Here is our target, an ABM domain-containing protein from Multifurca ochricompacta: MADKTFEIAFWSASEEYYKDPSTAAAAFNYAVTRKGVSTLFHGTQAEETKLGLFVERVGCAVAWDSHQDYQKFVLNDHGEHTKLRELLAPTRGGTSVEKVHGTFTTDPYPALQAPVTEFAFVKVKSEADVEKVETALNNVVALAGDPTSPLLAAATGSLIDQPTTLLLAVGWSSIEAHKEAIKGGTALDSIHRLVTLQVYHFYLNQVKREGEGTADNRSAL

And here is the starting minibinder, 66 residues long: MRAREVSAFFDDDEDYFVFLKLEDGRYILLVNKAEDENGGIKSLSNAEKSDEKLYTKEEMEEYLKR

Co-folded model of the target and the binder:
Amino acid sequence: MADKTFEIAFWSASEEYYKDPSTAAAAFNYAVTRKGVSTLFHGTQAEETKLGLFVERVGCAVAWDSHQDYQKFVLNDHGEHTKLRELLAPTRGGTSVEKVHGTFTTDPYPALQAPVTEFAFVKVKSEADVEKVETALNNVVALAGDPTSPLLAAATGSLIDQPTTLLLAVGWSSIEAHKEAIKGGTALDSIHRLVTLQVYHFYLNQVKREGEGTADNRSAL
Amino acid sequence: MRAREVSAFFDDDEDYFVFLKLEDGRYILLVNKAEDENGGIKSLSNAEKSDEKLYTKEEMEEYLKR
Repeated sequence: MADKTFEIAFWSASEEYYKDPSTAAAAFNYAVTRKGVSTLFHGTQAEETKLGLFVERVGCAVAWDSHQDYQKFVLNDHGEHTKLRELLAPTRGGTSVEKVHGTFTTDPYPALQAPVTEFAFVKVKSEADVEKVETALNNVVALAGDPTSPLLAAATGSLIDQPTTLLLAVGWSSIEAHKEAIKGGTALDSIHRLVTLQVYHFYLNQVKREGEGTADNRSAL
Repeated sequence: MRAREVSAFFDDDEDYFVFLKLEDGRYILLVNKAEDENGGIKSLSNAEKSDEKLYTKEEMEEYLKR
């Protein structure tokens, strides 16, 4: 069974992007029509530093039909990957891109469609503890099913290239709602010492397949 | 107050550094130390000031040369 692969990425935004986030539209309208892409979400990746500075980056989540489809696009595209990189170039303020590839065992789309999407990368310190951490993450997913829960949705999975790094996606109404929800502790407190936790918030919008222009995007390339 | 990430790198000790450009045009340097519980992580939420200095663009560029 081929699992969908989610490419989760973010990078430093250019001055042009800060002034006008639609700078990214051409790139993502092109990307969504590429062979092997089922859908994608893009927008800003946002963090607040301990100093109270609010920092925004460009961010996306791309749903590939399979990891092999992603790999073919990057390694053997003979032009399409290059064109996408050129279309993305106006959005970049630096040279590096942070990127991971993950799979979900539960449906991530409600979390991706929320006003705020949290991605948590949960690196388990010892392989012996992976099942305990997985159980804790599944409990978070179960909490999201409660209509009184501040979590709008949740899904869990793992990173492809780092199999002991687990993946959690959570939908929130705002970053502040997340902060308020965890003031008294979290379902993850029992596994805190077992993991290194990286949390990122994204403001994502799903791209419609009706691309700009009139180019035929139904080609089987 | 908003800030813009303009450069991010790891040093020889695997500490994660990032320069942020402030709205006034000055820069601050943040670090996630590799020896911390969350060290070496490419996250700004855990980063602390590397020092108390506010850098000019020229000082930041000089810093990046080492």

Every structure I describe, and every gain or loss, was computed rather than measured.

Let's look at the site. The binder's first strand paired with the backbone of target Phe54, while its nonpolar side chains covered target Leu53 and Val55. Salt bridges reached target Glu15, Lys50, Glu56, Arg57 and Glu98, and a long binder loop touched both target residues 47 to 51 and the strand around target Gln198. Each mutant came from the best design so far, which I'll call the parent.

## Mutant 1

We begin with methionine 1 to asparagine, glutamate 37 to leucine and leucine 44 to valine. Met1 had lain against target Leu53 and paired with Phe54, Glu37 had grazed target His192 and Thr196, and Leu44 had contacted target Glu47, Val55 and Arg57.

In silico, this mutant greatly underperformed the parent. No reliable pose emerged, perhaps because two nonpolar contacts were weakened together.

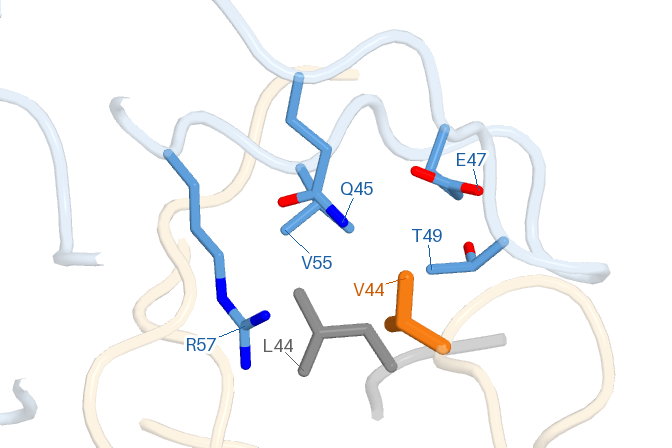
Binder leucine 44 to valine beside target Glu47, Val55 and Arg57, with the old side chain gray, the new orange and target residues blue. Each close-up shows one of several predicted models, with close polar atoms joined by dashes; the text goes by what most predictions agree on, which may be fewer bonds.

## Mutant 2

Next came glutamate 5 to glutamine, serine 45 to alanine and glutamate 48 to methionine. Glu5 and Glu48 had formed salt bridges with target Arg57 and Lys50 respectively, while Ser45 had skimmed target residues 47 to 50.

The mutant underperformed by a wide margin. Its placement was uncertain, and losing both charge pairs is a plausible cause.

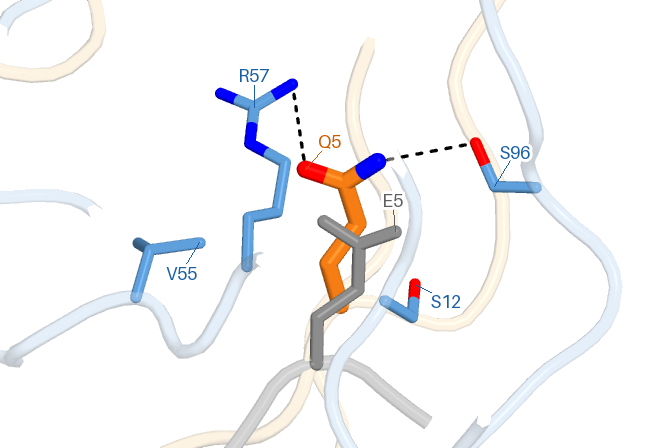
Binder glutamate 5 to glutamine near target Ser12 and Arg57.

## Mutant 3

Now consider tyrosine 16 to histidine and glycine 40 to tryptophan. Neither original residue had touched the target consistently.

This pair far outperformed the parent in silico, and both changes were carried forward. The pose shifted, and Trp40 nestled against target Leu188, His192, Val195 and Leu197, also hydrogen bonding to Leu197 backbone to backbone. His16 only brushed target Gln198. Burying a large ring in a mostly nonpolar patch likely helped, though the changes were not separated here.

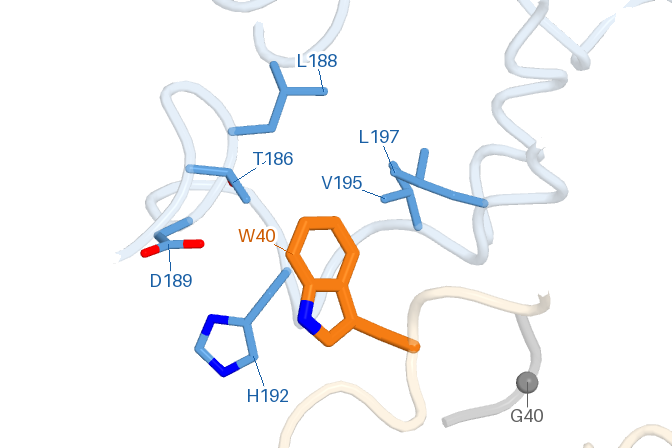
Binder glycine 40 to tryptophan among target Leu188, His192, Val195 and Leu197, with the old binder overlaid on the new pose.

## Mutant 4

The first strand received arginine 2 to glutamate and glutamate 5 to aspartate. Arg2 had rested on target Tyr18, and Glu5 had engaged target Ser12 and Arg57.

The result underperformed heavily. Glu2 met target Ser12 and Asp5 kept the salt bridge, but the binder moved, and its Ala3 lost target Leu53 and Phe54. Disturbed strand pairing may explain the drop.

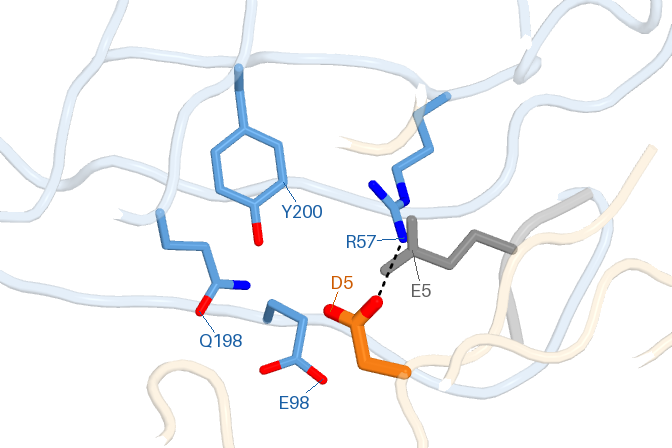
Binder glutamate 5 to aspartate near target Arg57 and Glu98, with the old binder overlaid on the new pose.

## Mutant 5

Arginine 2 to valine came with leucine 44 to alanine. Arg2 had touched target Tyr18, and Leu44 had leaned on target Glu47 and Val55.

Computationally, this design underperformed severely. The smaller side chains scarcely reached the target, and binder Leu22 lost target Leu53, suggesting a more loosely filled interface.

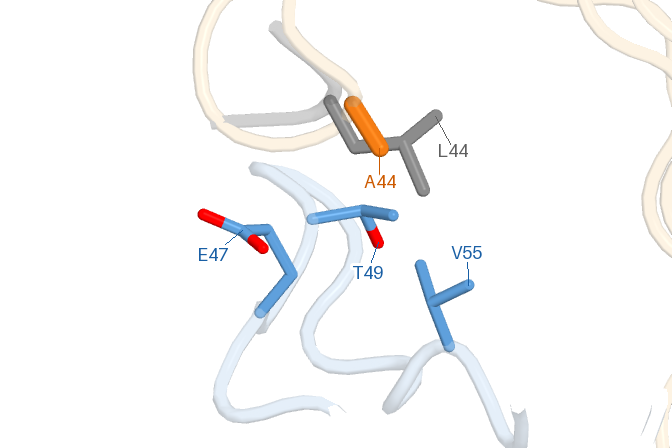
Binder leucine 44 to alanine beside target Glu47, Thr49 and Val55.

## Mutant 6

Here the changes were alanine 3 to glutamine, alanine 47 to valine and lysine 49 to arginine. Ala3 had contacted target Leu53 and paired with Phe54, Ala47 had grazed target Lys50, and Lys49 had lain along target Leu51.

The mutant fell far below the parent in silico. With no dependable pose, contacts cannot tell us why.

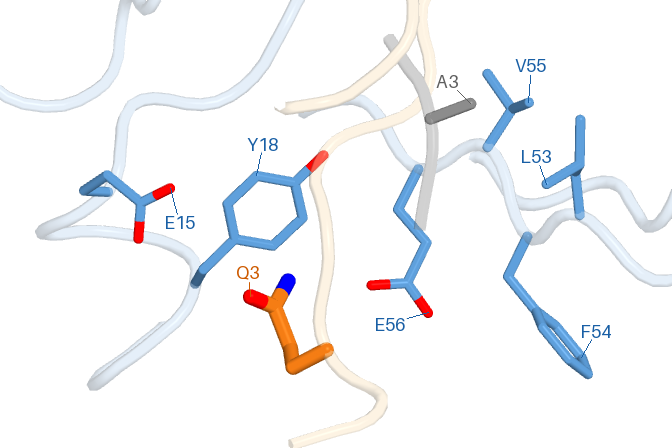
Binder alanine 3 to glutamine near target Leu53 and Phe54, overlaid on the parent's pose.

## Mutant 7

The loop received tryptophan 40 to asparagine, leucine 44 to tyrosine and glutamate 48 to arginine. Trp40 had filled the patch around target Leu188, Leu44 had met target Glu47 and Val55, and Glu48 had paired with target Lys50.

This combination underperformed dramatically and could not be placed reliably. Removing the ring and setting a positive charge beside a lysine could both have contributed.

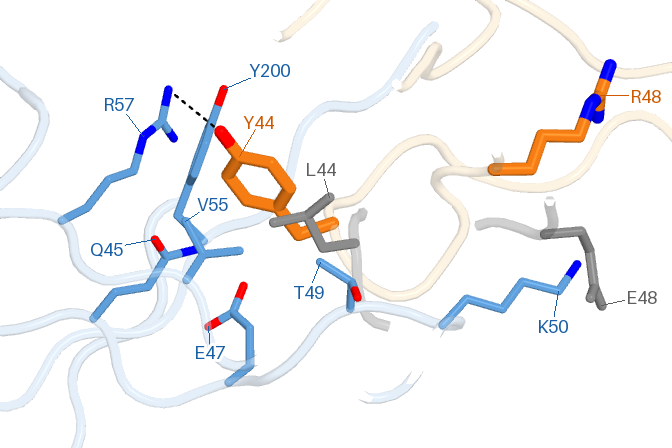
Binder leucine 44 to tyrosine and glutamate 48 to arginine near target Glu47, Lys50 and Val55.

## Mutant 8

Then came glutamate 5 to phenylalanine, serine 45 to glutamate and glutamate 48 to aspartate. Glu5 had bridged to target Arg57 while sitting near the like-charged Glu98. Ser45 had made only glancing contacts, and Glu48 had paired with target Lys50.

The mutant outperformed the parent in silico, so all three changes stayed. Phe5 settled against target Val55, Arg57 and Ser96, Glu45 hydrogen bonded to target His178, and Asp48 preserved its salt bridge. Added packing, relief of repulsion at position 5 and the new hydrogen bond may share the credit.

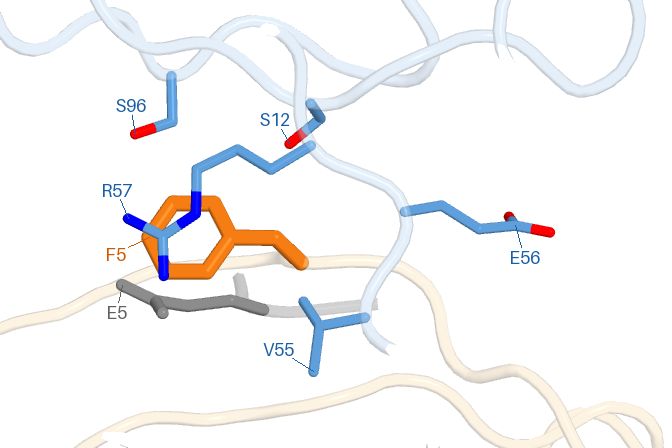
Binder glutamate 5 to phenylalanine against target Val55, Arg57 and Ser96.

## Mutant 9

Take alanine 3 to valine with arginine 4 to aspartate. Ala3 had paired with the backbone of target Phe54 and Glu56, and Arg4 had formed a salt bridge to that glutamate.

A large underperformance followed, without a trustworthy pose. An aspartate would plausibly repel target Glu56, though the valine may also have mattered.

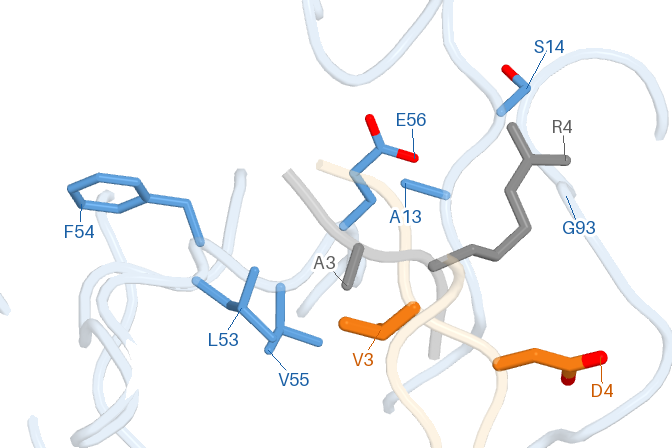
Binder arginine 4 to aspartate and alanine 3 to valine near target Phe54 and Glu56, overlaid on the parent's pose.

## Mutant 10

Back in the loop, we had leucine 44 to isoleucine and aspartate 48 to proline. Leu44 had touched target Val55, and Asp48 had paired with target Lys50.

In silico, the design underperformed sharply. Ile44 still reached target Val55, but Pro48 made no lasting contact. I suspect the missing salt bridge or proline's constraint on the backbone.

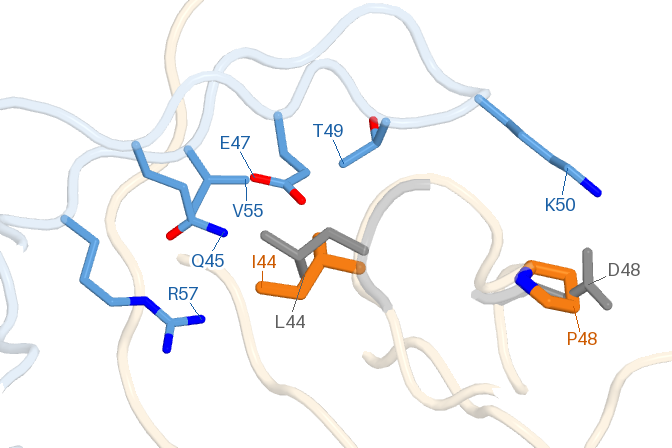
Binder leucine 44 to isoleucine and aspartate 48 to proline near target Lys50 and Val55.

## Mutant 11

Leucine 20 to tyrosine accompanied lysine 49 to alanine. The original residues had rested on target Val55 and Leu51 respectively.

The parent outperformed this mutant by a long way. Tyr20 kept its contact, whereas Ala49 hardly reached target Leu51, so lysine's long hydrocarbon stem may have supplied useful packing.

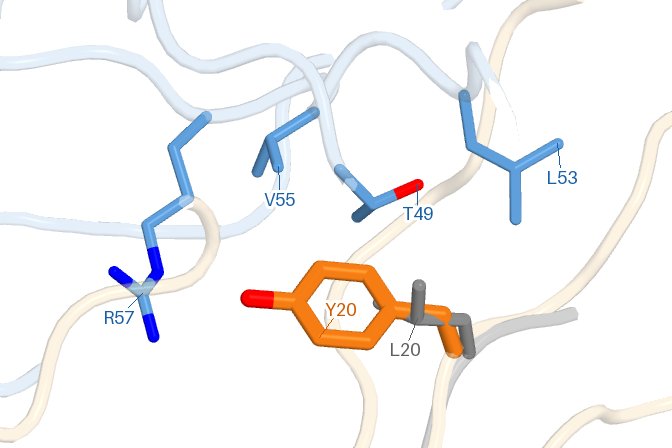
Binder leucine 20 to tyrosine beside target Leu53 and Val55.

## Mutant 12

This mutant combined arginine 2 to serine, phenylalanine 5 to tryptophan and leucine 30 to methionine. Arg2 had bridged to target Glu15 and Glu56, Phe5 had covered target Val55, Arg57 and Ser96, and Leu30 had touched target Thr49.

It greatly underperformed in silico. Ser2 hydrogen bonded to target Glu56, Trp5 lay against target Trp11, Ser12, Arg57 and Glu98, and Met30 met target Leu51. These contacts apparently failed to repay the lost salt bridges and packing.

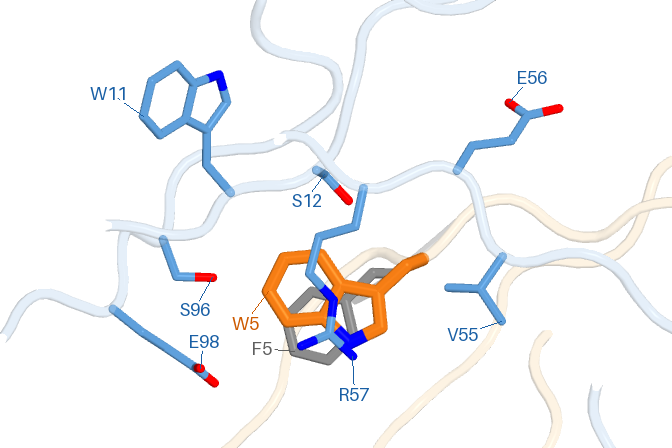
Binder phenylalanine 5 to tryptophan among target Trp11, Ser12, Arg57 and Glu98.

## Mutant 13

Now we have methionine 1 to arginine, alanine 3 to tyrosine and leucine 20 to methionine. Met1 and Ala3 had contacted target Leu53, and Leu20 had contacted target Val55.

The computed result was far poorer than the parent's. All three positions kept their partners, but binder Leu22 and Leu30 lost target Leu53 and Thr49. Extra bulk may have pushed these neighbours away.

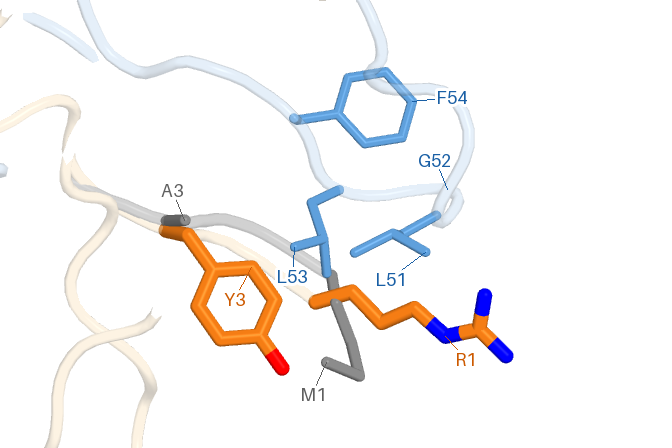
Binder alanine 3 to tyrosine and methionine 1 to arginine beside target Leu53 and Phe54.

## Mutant 14

Valine 6 to serine came with glutamate 45 to glutamine and lysine 49 to methionine. Val6 had brushed target Ser12 and Ser96, Glu45 had hydrogen bonded to target His178, and Lys49 had touched target Leu51.

Together they underperformed heavily. Ser6 stayed peripheral and Met49 kept its contact, but Gln45 lost the hydrogen bond, which may account for part of the decline.

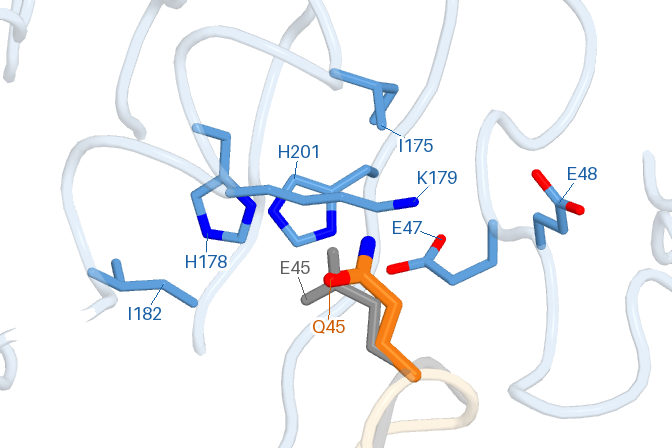
Binder glutamate 45 to glutamine near target Glu47 and His178.

## Mutant 15

Consider alanine 3 to isoleucine and arginine 4 to lysine. Ala3 had sat against target Leu53 within the paired strands, and Arg4 had reached target Glu56 and Gly93.

This design underperformed by a large margin in silico, and its pose was unresolved. Since lysine kept the charge, branching at position 3 or the loss of arginine's shape seems the likelier cause.

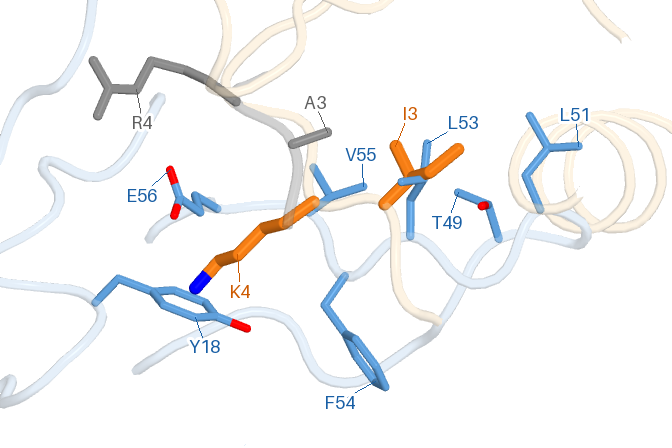
Binder arginine 4 to lysine and alanine 3 to isoleucine near target Leu53 and Glu56, overlaid on the parent's pose.

## Mutant 16

Histidine 16 to glutamate was paired with glutamate 45 to glutamine. His16 had grazed target Gln198, and Glu45 had engaged target Glu47 and His178.

The mutant underperformed the parent. Glu16 gained a hydrogen bond to target Gln198, but binder Phe10 lost its packing there, and Gln45 again lacked the bond to target His178. That histidine may favor a charged partner.

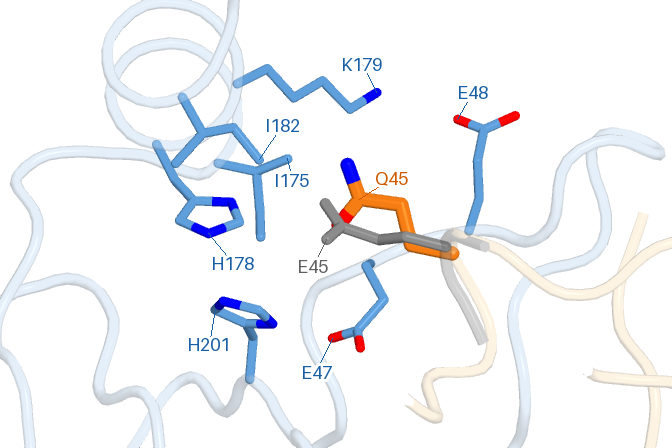
Binder glutamate 45 to glutamine beside target Glu47, His178 and Lys179.

## Mutant 17

Next were tryptophan 40 to glycine and leucine 44 to isoleucine. Trp40 had occupied the patch around target Leu188 and Leu197, and Leu44 had touched target Val55.

In silico, this pair underperformed severely, leaving no credible pose. Mutant 10 had held a pose with Ile44, which points toward the missing tryptophan.

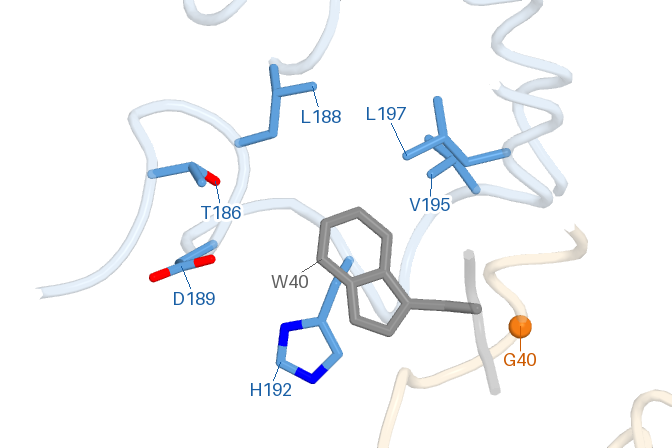
Binder tryptophan 40 to glycine among target Leu188, His192, Val195 and Leu197.

## Mutant 18

Here we had arginine 4 to phenylalanine, glutamate 14 to lysine and leucine 44 to aspartate. Arg4 had bridged to target Glu56, Glu14 had skimmed target Thr196, and Leu44 had met target Val55.

The mutant far underperformed the parent. In a shifted pose, Phe4 touched target Gly94, Lys14 found no stable partner, and Asp44 bonded to target Gln45 and Arg57. Binder Met1 lost its pairing with target Phe54, so the new contacts probably came at the first strand's expense.

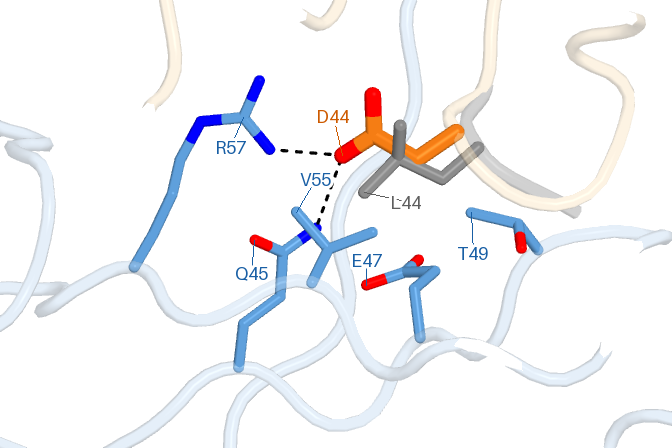
Binder leucine 44 to aspartate near target Gln45, Val55 and Arg57.

## What the predictions favor

The best design overall was mutant 8, carrying Phe5, His16, Trp40, Glu45 and Asp48, and it far outperformed the start in silico. Here is its sequence: MRARFVSAFFDDDEDHFVFLKLEDGRYILLVNKAEDENGWIKSLENADKSDEKLYTKEEMEEYLKR

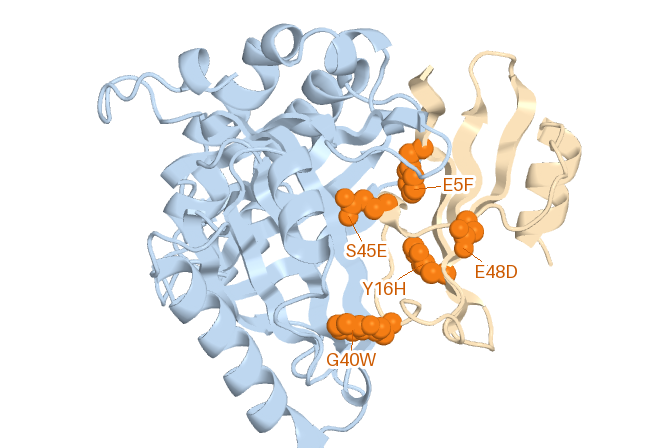
The whole final complex, with the target pale blue, the binder pale orange and side chains that differ from the start as orange spheres.

So what does this target want? Changes always came in groups, so preferences at single positions remain inferences. The predictions favor a binder strand paired with target Phe54 and Glu56. Along it, they favor Met1 and a small Ala3 over target Leu53, arginines at 2 and 4 facing target glutamates, and Phe5 against target Val55 and Arg57. Binder leucines at 20, 22, 30 and 44 complete the packing.

In the binder's loop, they favor a large aromatic at 40, with tryptophan filling the patch around target Leu188 and Leu197. They also favor acidic residues at 45 and 48, facing target His178 and Lys50, and Lys49 alongside target Leu51.

The predictions argue against enlarging binder Ala3, replacing Trp40 or Leu44, or removing the charges at positions 2, 4, 45 and 48, even when the replacement looks conservative or offers a new contact.